Side-chain swaps at the interface of a nanobody and a DUF4440 protein

The nanobody covers a helix, a neighbouring strand and the C-terminal tail of a DUF4440 domain-containing protein from Verrucomicrobiota. All structures and binding outcomes here come from computation, and none has been measured.

Target: MKFHLRCFRSLVLGLMWLLPAVGAGAEPAVIAALKADQARLAAMAAGDGAALGKLMSDQLNFVHSDGRVESKKDYVQNVLAGDVAYADVKTLDVETTQISADVVVVFGVQQMRKRLGTEWSNITLRYLGVWRNEAGHWRLVAWQSARPSGNSVVPGKK

Starting nanobody: QVQLQESGGGLVQAGGSLRLSCAASGSTSPLLIMGWYRQAPGKEREFVAGIYVIGITVYADSVKGRFTISRDNDTVYLQMNSLKPEDTAVYYCAAADRVRGAGLSNMAYWGQGTQVTVSS

Folding the sequences together gives this model.
């Protein structure tokens, strides 16, 4: 009785811990960064400043196409207050470069309608975003955009 | 080495439809981007449609509303409806992975092409 119970308990515990360890591998960093960039576009289109804040590092410097720099705090507050709005946001191209296990650079072209004050305008931006894995959360750490020459982009062309 | 094999090309009358397929083999990781390009005689190769592994689709303006790109793992499809003589070209499958190729303007792997001919 004593001997049988000790062998059974030891075997069961060892097998249980080994078997549950079989799971999906970590999502590739480039896939996670692409998803985060698309989540940023969705949050922009929804005016969801809270979602944008979760996608941004507290260390973010956000450089607009006109050279203005915003902190995460100011960017999120301007969206929440309705001082800026976005519509019809879409991706025309997106590329990734993995710098390290926890850092991916996303190069993209996005097209949208943007409202500042009372006027809407069509805007196409070529952009660079640096995404970092912060304890399992991919966050934008640096952003720079520029307007392409002629304010148009043909997909599949440089 | 990733290899791409196109199929489904042929001759069709204007207003007709074709479905192109491209199967990838030899990839050790998911292909990040797959797409279709075309080249007519005497013209530069041009982008037709692209699809990212996460579901983003992009179309050239000349094919929007007529062509549909779709993907099942590392097989990409192009449904071509309302075909015009101007769609006559060699159609190439292209792909990029996490190591090679960066985007729709810089694809890493290319198929041999399949001819699509649209008669008037």
């Amino acid at each position: 009785m004593k001997f049988h119970l000790r062998c059974f308990r030891s075997l069961v515990l060892g097998l249980m811990w080994l078997l549950p360890a079989v799971g999906a591998g970590a999502e590739p960093a480039v896939i996670a960064a692409l998803k985060a960039d698309q989540a940023r576009l969705a949050a922009m289109a929804a005016g969801d400043g809270a979602a944008l804040g979760k996608l941004m590092s507290d260390q973010l410097n956000f450089v607009h196409s006109d050279g203005r720099v915003e902190s995460k705090k100011d960017y999120v507050q301007n969206v929440l207050a309705g001082d800026v709005a976005y519509a019809d946001v879409k991706t025309l191209d997106v590329e990734t470069t993995q710098i390290s296990a926890d850092v991916v650079v996303v190069f993209g072209v996005q097209q949208m309608r943007k409202r500042l004050g009372t006027e809407w305008s069509n805007i196409t931006l070529r952009y660079l975003g640096v995404w970092r894995n912060e304890a399992g959360h991919w966050r934008l750490v640096a952003w720079q955009s520029a307007r392409p020459s002629g304010n148009s982009v043909v997909p599949g062309k440089k | 080495q990733v290899q791409l094999q196109e199929s489904g090309g042929g001759l069709v009358q204007a207003g007709g439809s074709l479905r192109l397929s491209c199967a990838a083999s030899g990839s050790t990781s998911p292909l990040l981007i797959m797409g279709w390009y075309r080249q007519a005689p005497g013209k530069e190769r041009e982008f037709v449609a692209g699809i990212y592994v996460i579901g983003i689709t992009v179309y050239a303006d000349s094919v929007k509303g007529r062509f549909t790109i779709s993907r099942d793992n590392d097989t990409v499809y192009l449904q071509m409806n309302s075909l015009k003589p101007e769609d006559t070209a060699v159609y190439y499958c292209a792909a990029a992975d996490r190591v090679r190729g960066a985007g729709l303007s810089n694809m890493a792997y290319w198929g041999q092409g399949t001819q699509v001919t649209v008669s008037s």

Numbering is sequential along each chain, not by an antibody scheme. Each trial makes swaps in the nanobody and is compared with the parent sequence, the best design up to that point.

1. A102M+S105Q alters CDR3, where Ala102 rests on target Glu95 and Ser105 lies along the target tail from Gly156 to Lys158. The variant ranks far worse and has no reliable pose. Both side chains grow, so crowding at either site is possible.

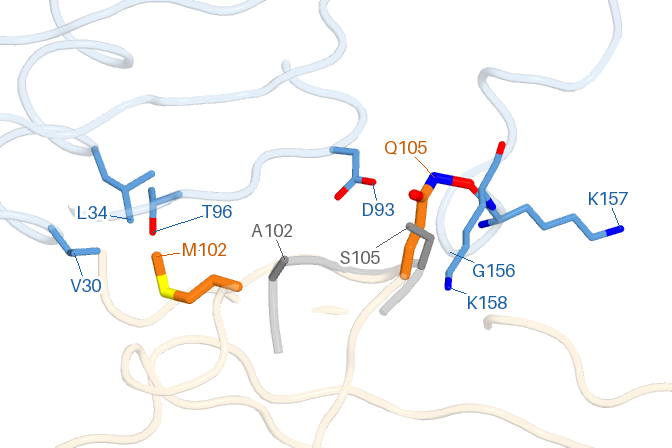
S105Q and A102M near target Thr96 and Gly156 to Lys158, with old side chains gray, new ones orange and target residues blue. Only one of the repeated predictions is pictured each time, with dashes for its possible hydrogen bonds; only those that persist from model to model count as bonds in the text.

2. I54Y+G103K replaces a CDR2 isoleucine lying against Leu34 and Lys35 of the target helix, and a CDR3 glycine that grazes target Asp93 to Glu95. A much weaker binder is expected, with no dependable placement. Either the ring or the lysine may need more room than is available.

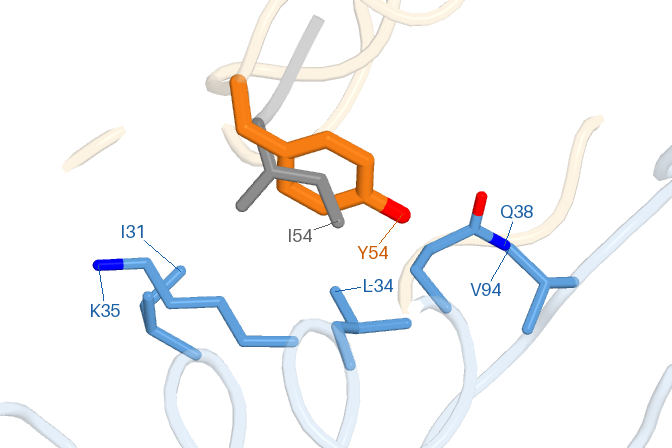
I54Y, overlaid on the parent pose, with target Ile31, Leu34 and Lys35.

3. In V53A+L104M+S105G, the old CDR2 valine touches target Ile31, the leucine contacts target Asp93 and hydrogen-bonds to it through its own backbone, and the serine meets the tail. This design ranks far worse, and its position is uncertain. Lost helix contact or a looser CDR3 could be responsible.

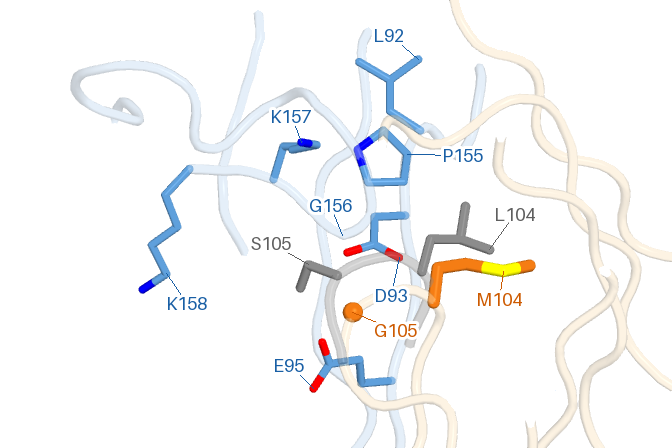
S105G and L104M with target Asp93, Glu95 and Pro155 to Lys158.

4. Y59I+N106Y changes peripheral residues: Tyr59 of CDR2 brushes target Pro155, and Asn106 of CDR3 brushes target Lys158. The ranking is much worse, and no convincing complex emerges. Such faint contacts do not explain the loss.

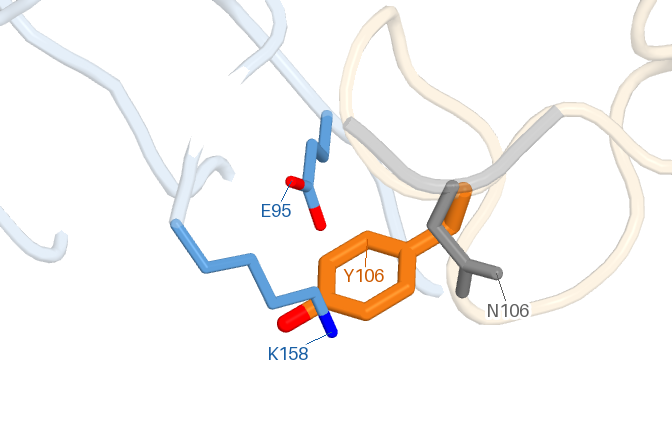
N106Y, overlaid on the parent pose, with target Glu95 and Lys158.

5. L104R+S105L replaces the leucine on target Asp93 and the serine against the tail. The pair is expected to bind far more weakly and finds no trustworthy pose. Although arginine could in principle pair with the aspartate, larger side chains may fit poorly between strand and tail.

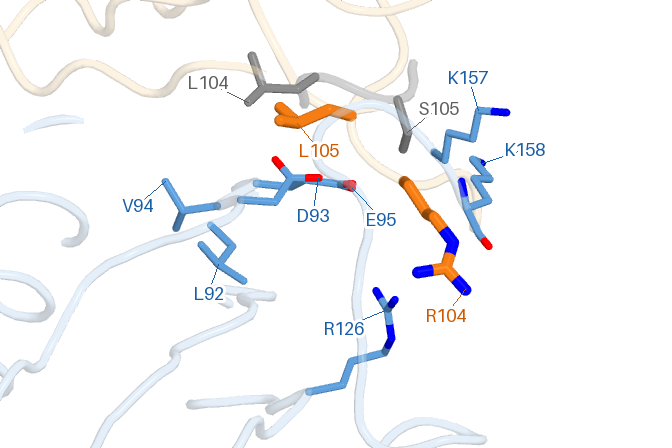
S105L and L104R, overlaid on the parent pose, with target Asp93, Arg126, Lys157 and Lys158.

6. Y52D removes a CDR2 tyrosine that sits on target Val94 and hydrogen-bonds to its backbone and to target Asp93. Alone, this swap ranks far worse and leaves the pose unresolved. A short polar side chain probably can neither cover the valine nor reach the strand backbone.

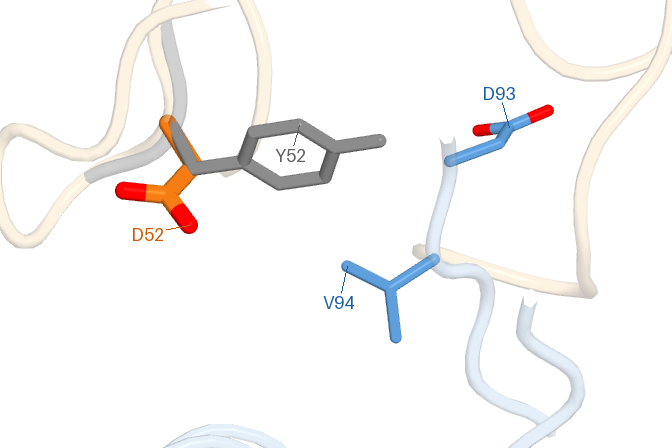
Y52D, overlaid on the parent pose, with target Asp93 and Val94.

7. L32Y+I56A+R98Y spans all three CDRs, where Leu32 touches target Leu34, Ile56 touches target Gln38 and Thr91, and Arg98 touches target Val30. The result is expected to be a much weaker binder, and its pose shifts. Tyr32 now meets target Leu34, Gln38 and Val94, with a backbone hydrogen bond to Gln38. Tyr98 lies on target Ile31 and Leu34, while Ala56 only skims target Ala42. Framework Phe47 leaves the tail and Tyr52 loses its bond to target Asp93, so the new helix contacts seem to cost more than they bring.

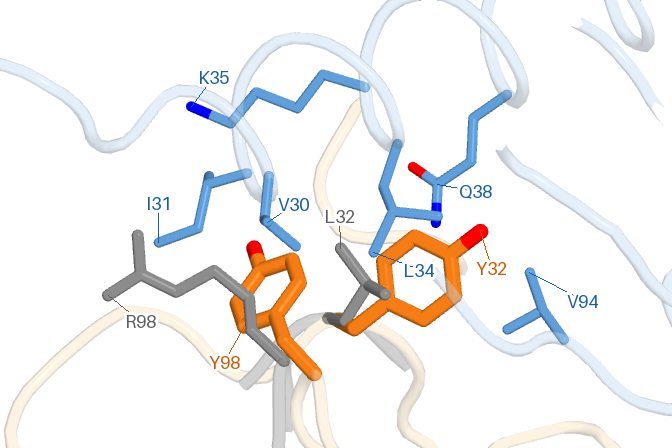
L32Y and R98Y with target Ile31, Leu34, Gln38 and Val94, the old binder overlaid on the new pose.

8. Y59K+N106L revisits the residues that lightly touch target Pro155 and Lys158. It ranks far worse, without a credible pose. The contacts again offer no explanation, though one or both original residues may support the nanobody's own structure.

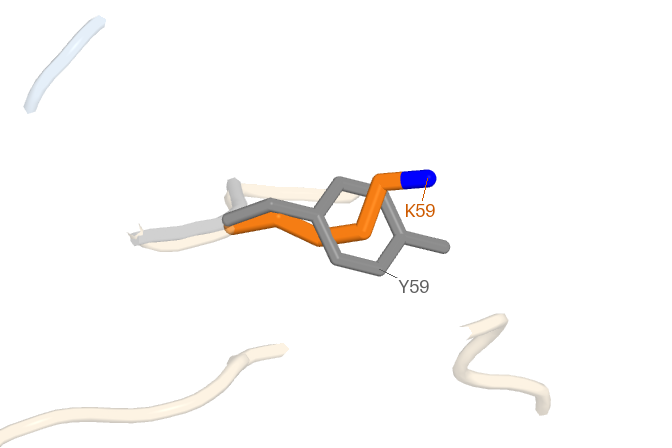
Y59K, overlaid on the parent pose, with no target residue close enough to draw.

9. A102V enlarges the CDR3 alanine resting on target Glu95. A weaker binder is expected. The valine makes only glancing contact with target Glu95 and Thr96, suggesting that a branched side chain sits poorly with the loop as it lies in this parent sequence.

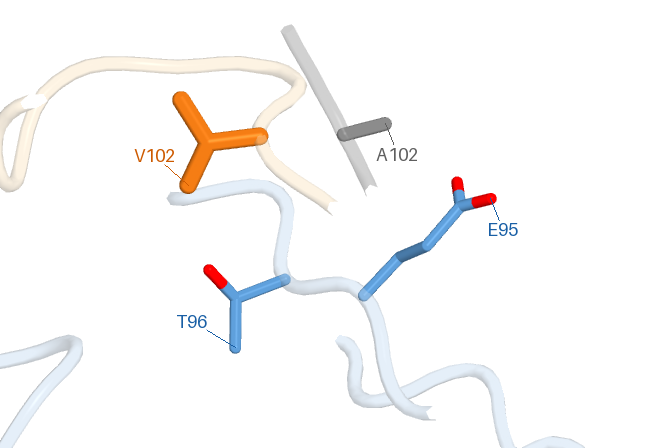
A102V with target Glu95 and Thr96.

10. I56L+G101K changes the CDR2 isoleucine on target Gln38 and Thr91, and a CDR3 glycine with no lasting target contact. The variant ranks far better and becomes the parent sequence. Leu56 keeps the same partners, while Lys101 lies against target Glu95, a favorable charge match despite target Lys158 nearby. Nanobody Arg100 and Ala102 gain backbone-to-backbone hydrogen bonds with target Gln98 and Thr96, respectively. Ala102 leaves target Glu95, and Tyr52 gives up its bond to target Asp93. Pairing of CDR3 with the strand plausibly explains the gain, although neither swap is tested alone.

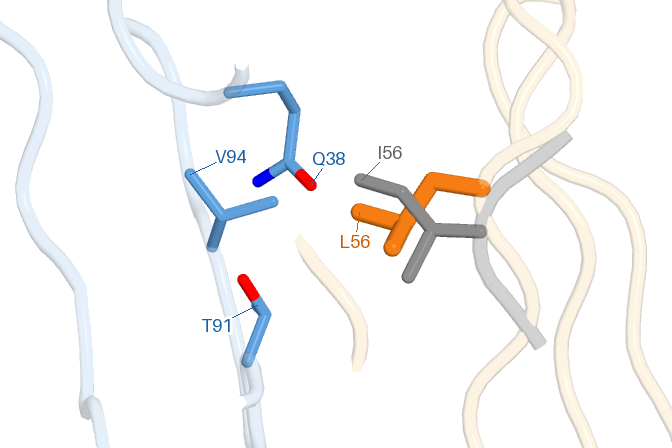
I56L with target Gln38, Thr91 and Val94.

11. L32K+G103R+S105E puts charges in place of the CDR1 leucine on target Leu34, the glycine skimming target Val94 and Glu95, and the serine on target Gly156 and Lys157. Expected binding is far weaker, and no pose is well supported. Lysine may suit the hydrophobic helix face poorly, or the longer CDR3 side chains may disturb the strand pairing.

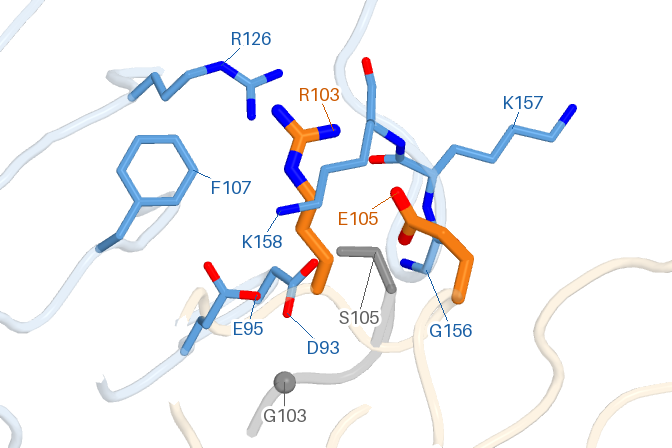
S105E and G103R, overlaid on the parent pose, with target Asp93, Glu95, Arg126 and Lys157.

12. V58I adds a carbon to the CDR2 valine that contacts target Leu92 and Pro155. It is expected to be a stronger binder and is carried forward. Ile58 retains both partners and also reaches target Asp93, while nanobody Arg98 picks up target Ile31. The extra bulk probably fills the space between strand and tail more fully.

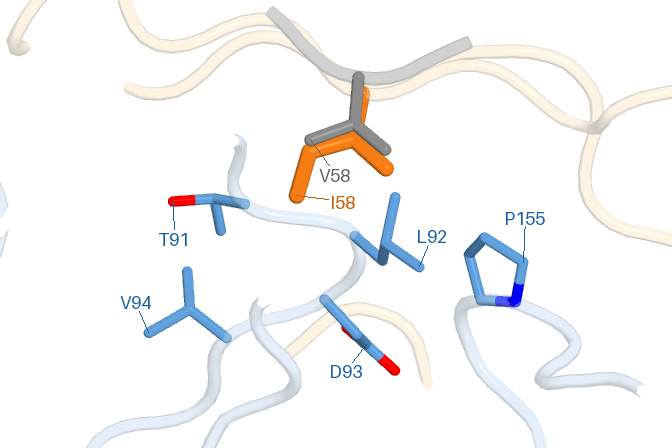
V58I with target Leu92, Asp93 and Pro155.

13. L31P replaces a CDR1 leucine that has no persistent contact with the target. The ranking is essentially unchanged, and the parent sequence stays. Proline also remains clear of the target, and although nanobody Arg98 loses contact with target Pro28, that appears to matter little.

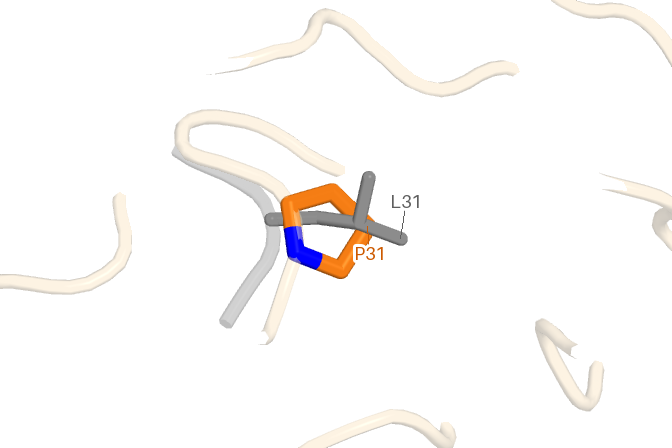
L31P, with no target residue close enough to draw.

14. V99P+A102V+A108D reworks CDR3, where Val99 grazes target Val30, Ala102 pairs with the backbone of target Thr96, and Ala108 makes no regular contact. The combination ranks better, and all three swaps are kept. Val102 preserves the backbone bond and adds contact with target Val30. Pro99 lightly touches target Val30 and Gln98, and Asp108 stays off the target. Nanobody Leu32 moves from target Val30 and Leu34 to Ile31, and Arg98 loses target Pro28. Valine at 102, unfavorable in trial 9, may fit now that the loop pairs with the strand, but proline stiffening the loop or the added aspartate could equally account for the gain.

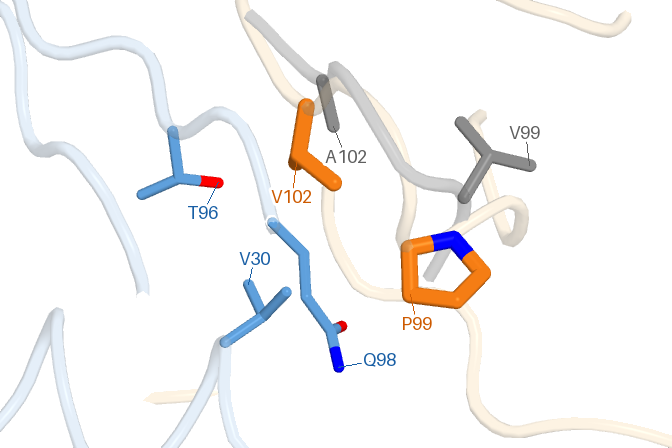
A102V and V99P with target Val30, Thr96 and Gln98.

15. Y52N replaces the tyrosine that now lies against target Leu34 and Val94 and still hydrogen-bonds to the Val94 backbone. The variant is expected to be a far weaker binder and cannot be placed reliably. Neutral asparagine fares like aspartate, which points to the loss of the ring and its reach more than to charge.

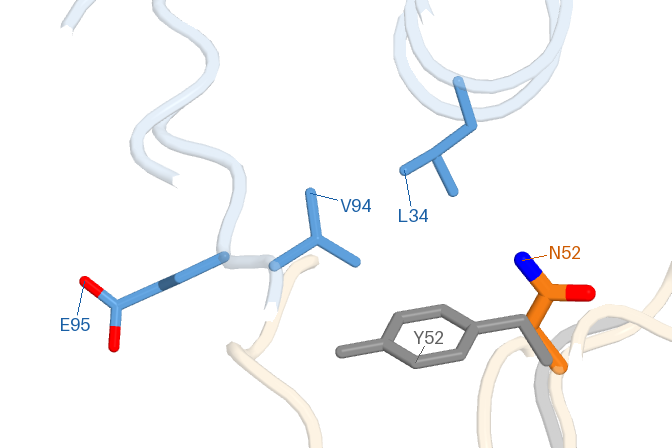
Y52N, overlaid on the parent pose, with target Leu34, Val94 and Glu95.

16. R100Y+K101H+L104T changes the arginine whose backbone pairs with target Gln98, the lysine now forming a salt bridge with target Glu95, and the leucine now resting on target Pro155. It ranks much worse, with no settled pose. Shorter, mostly neutral histidine is unlikely to keep the salt bridge, though either other swap may contribute.

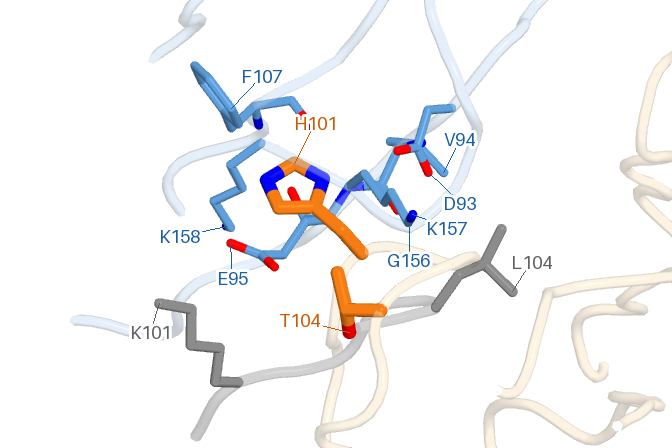
K101H and L104T, overlaid on the parent pose, with target Asp93, Glu95 and Gly156 to Lys158.

17. Y52F+L56I+G103A removes the hydroxyl that bonds to the target Val94 backbone, restores isoleucine against target Gln38 and Thr91, and adds a methyl group to the glycine beside target Val94 and Glu95. Far weaker binding is expected, and the pose is indeterminate. The missing hydrogen bond, the altered branching or a need for glycine in the loop could each explain it.

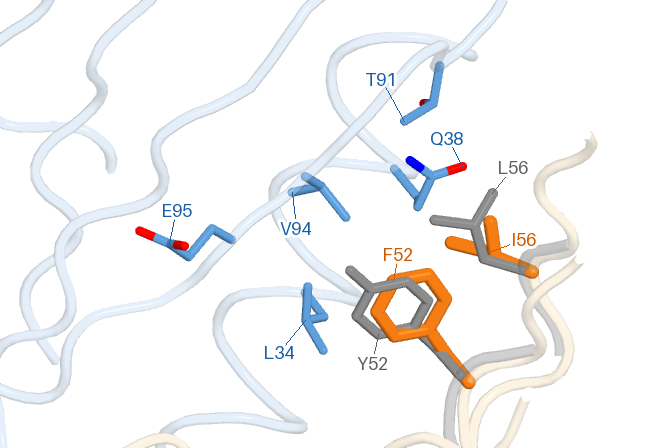
Y52F and L56I, overlaid on the parent pose, with target Leu34, Gln38, Thr91 and Val94.

The best design comes from trial 14 and carries I56L+V58I+V99P+G101K+A102V+A108D. It ranks far better than the starting nanobody, and its interface is predicted with confidence.

Final nanobody: QVQLQESGGGLVQAGGSLRLSCAASGSTSPLLIMGWYRQAPGKEREFVAGIYVIGLTIYADSVKGRFTISRDNDTVYLQMNSLKPEDTAVYYCAAADRPRKVGLSNMDYWGQGTQVTVSS

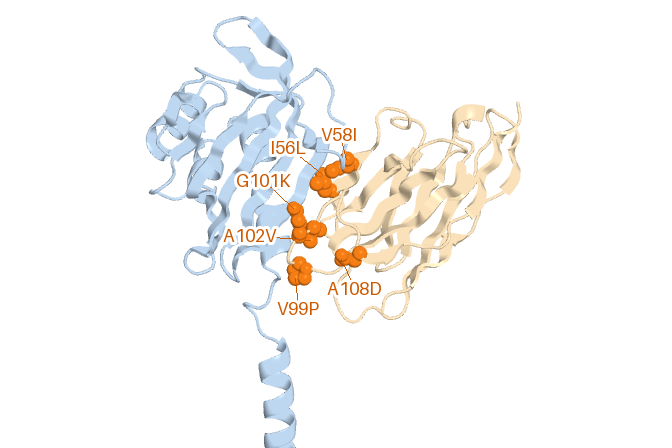
The final complex, with the target pale blue, the binder pale orange and side chains that differ from the start as orange spheres.

Against this target, the predictions favor a binder that pairs with the strand and places aliphatic side chains on either side of it. In CDR3, the backbones at 100 and 102 bond to target Gln98 and Thr96, while Lys101 supplies a positive charge and Ser105 a small hydrogen-bonding group for target Glu95. In CDR2, Tyr52 offers a ring for target Leu34 and Val94 and a hydroxyl for the strand backbone. Nanobody Leu32, Val53, Ile54, Leu56 and Val102 cover the target helix from Val30 to Gln38, with the valine at 102 favored only in the reworked loop. Nanobody Ile58, which is preferred to valine, joins Phe47 and Leu104 around target Pro155.

The predictions most clearly disfavor short polar residues at nanobody position 52. They also advise caution in replacing Gly103, Leu104, Ser105, Tyr59 or Asn106, since every variant altering them ranks far worse, although always with more than one swap at a time.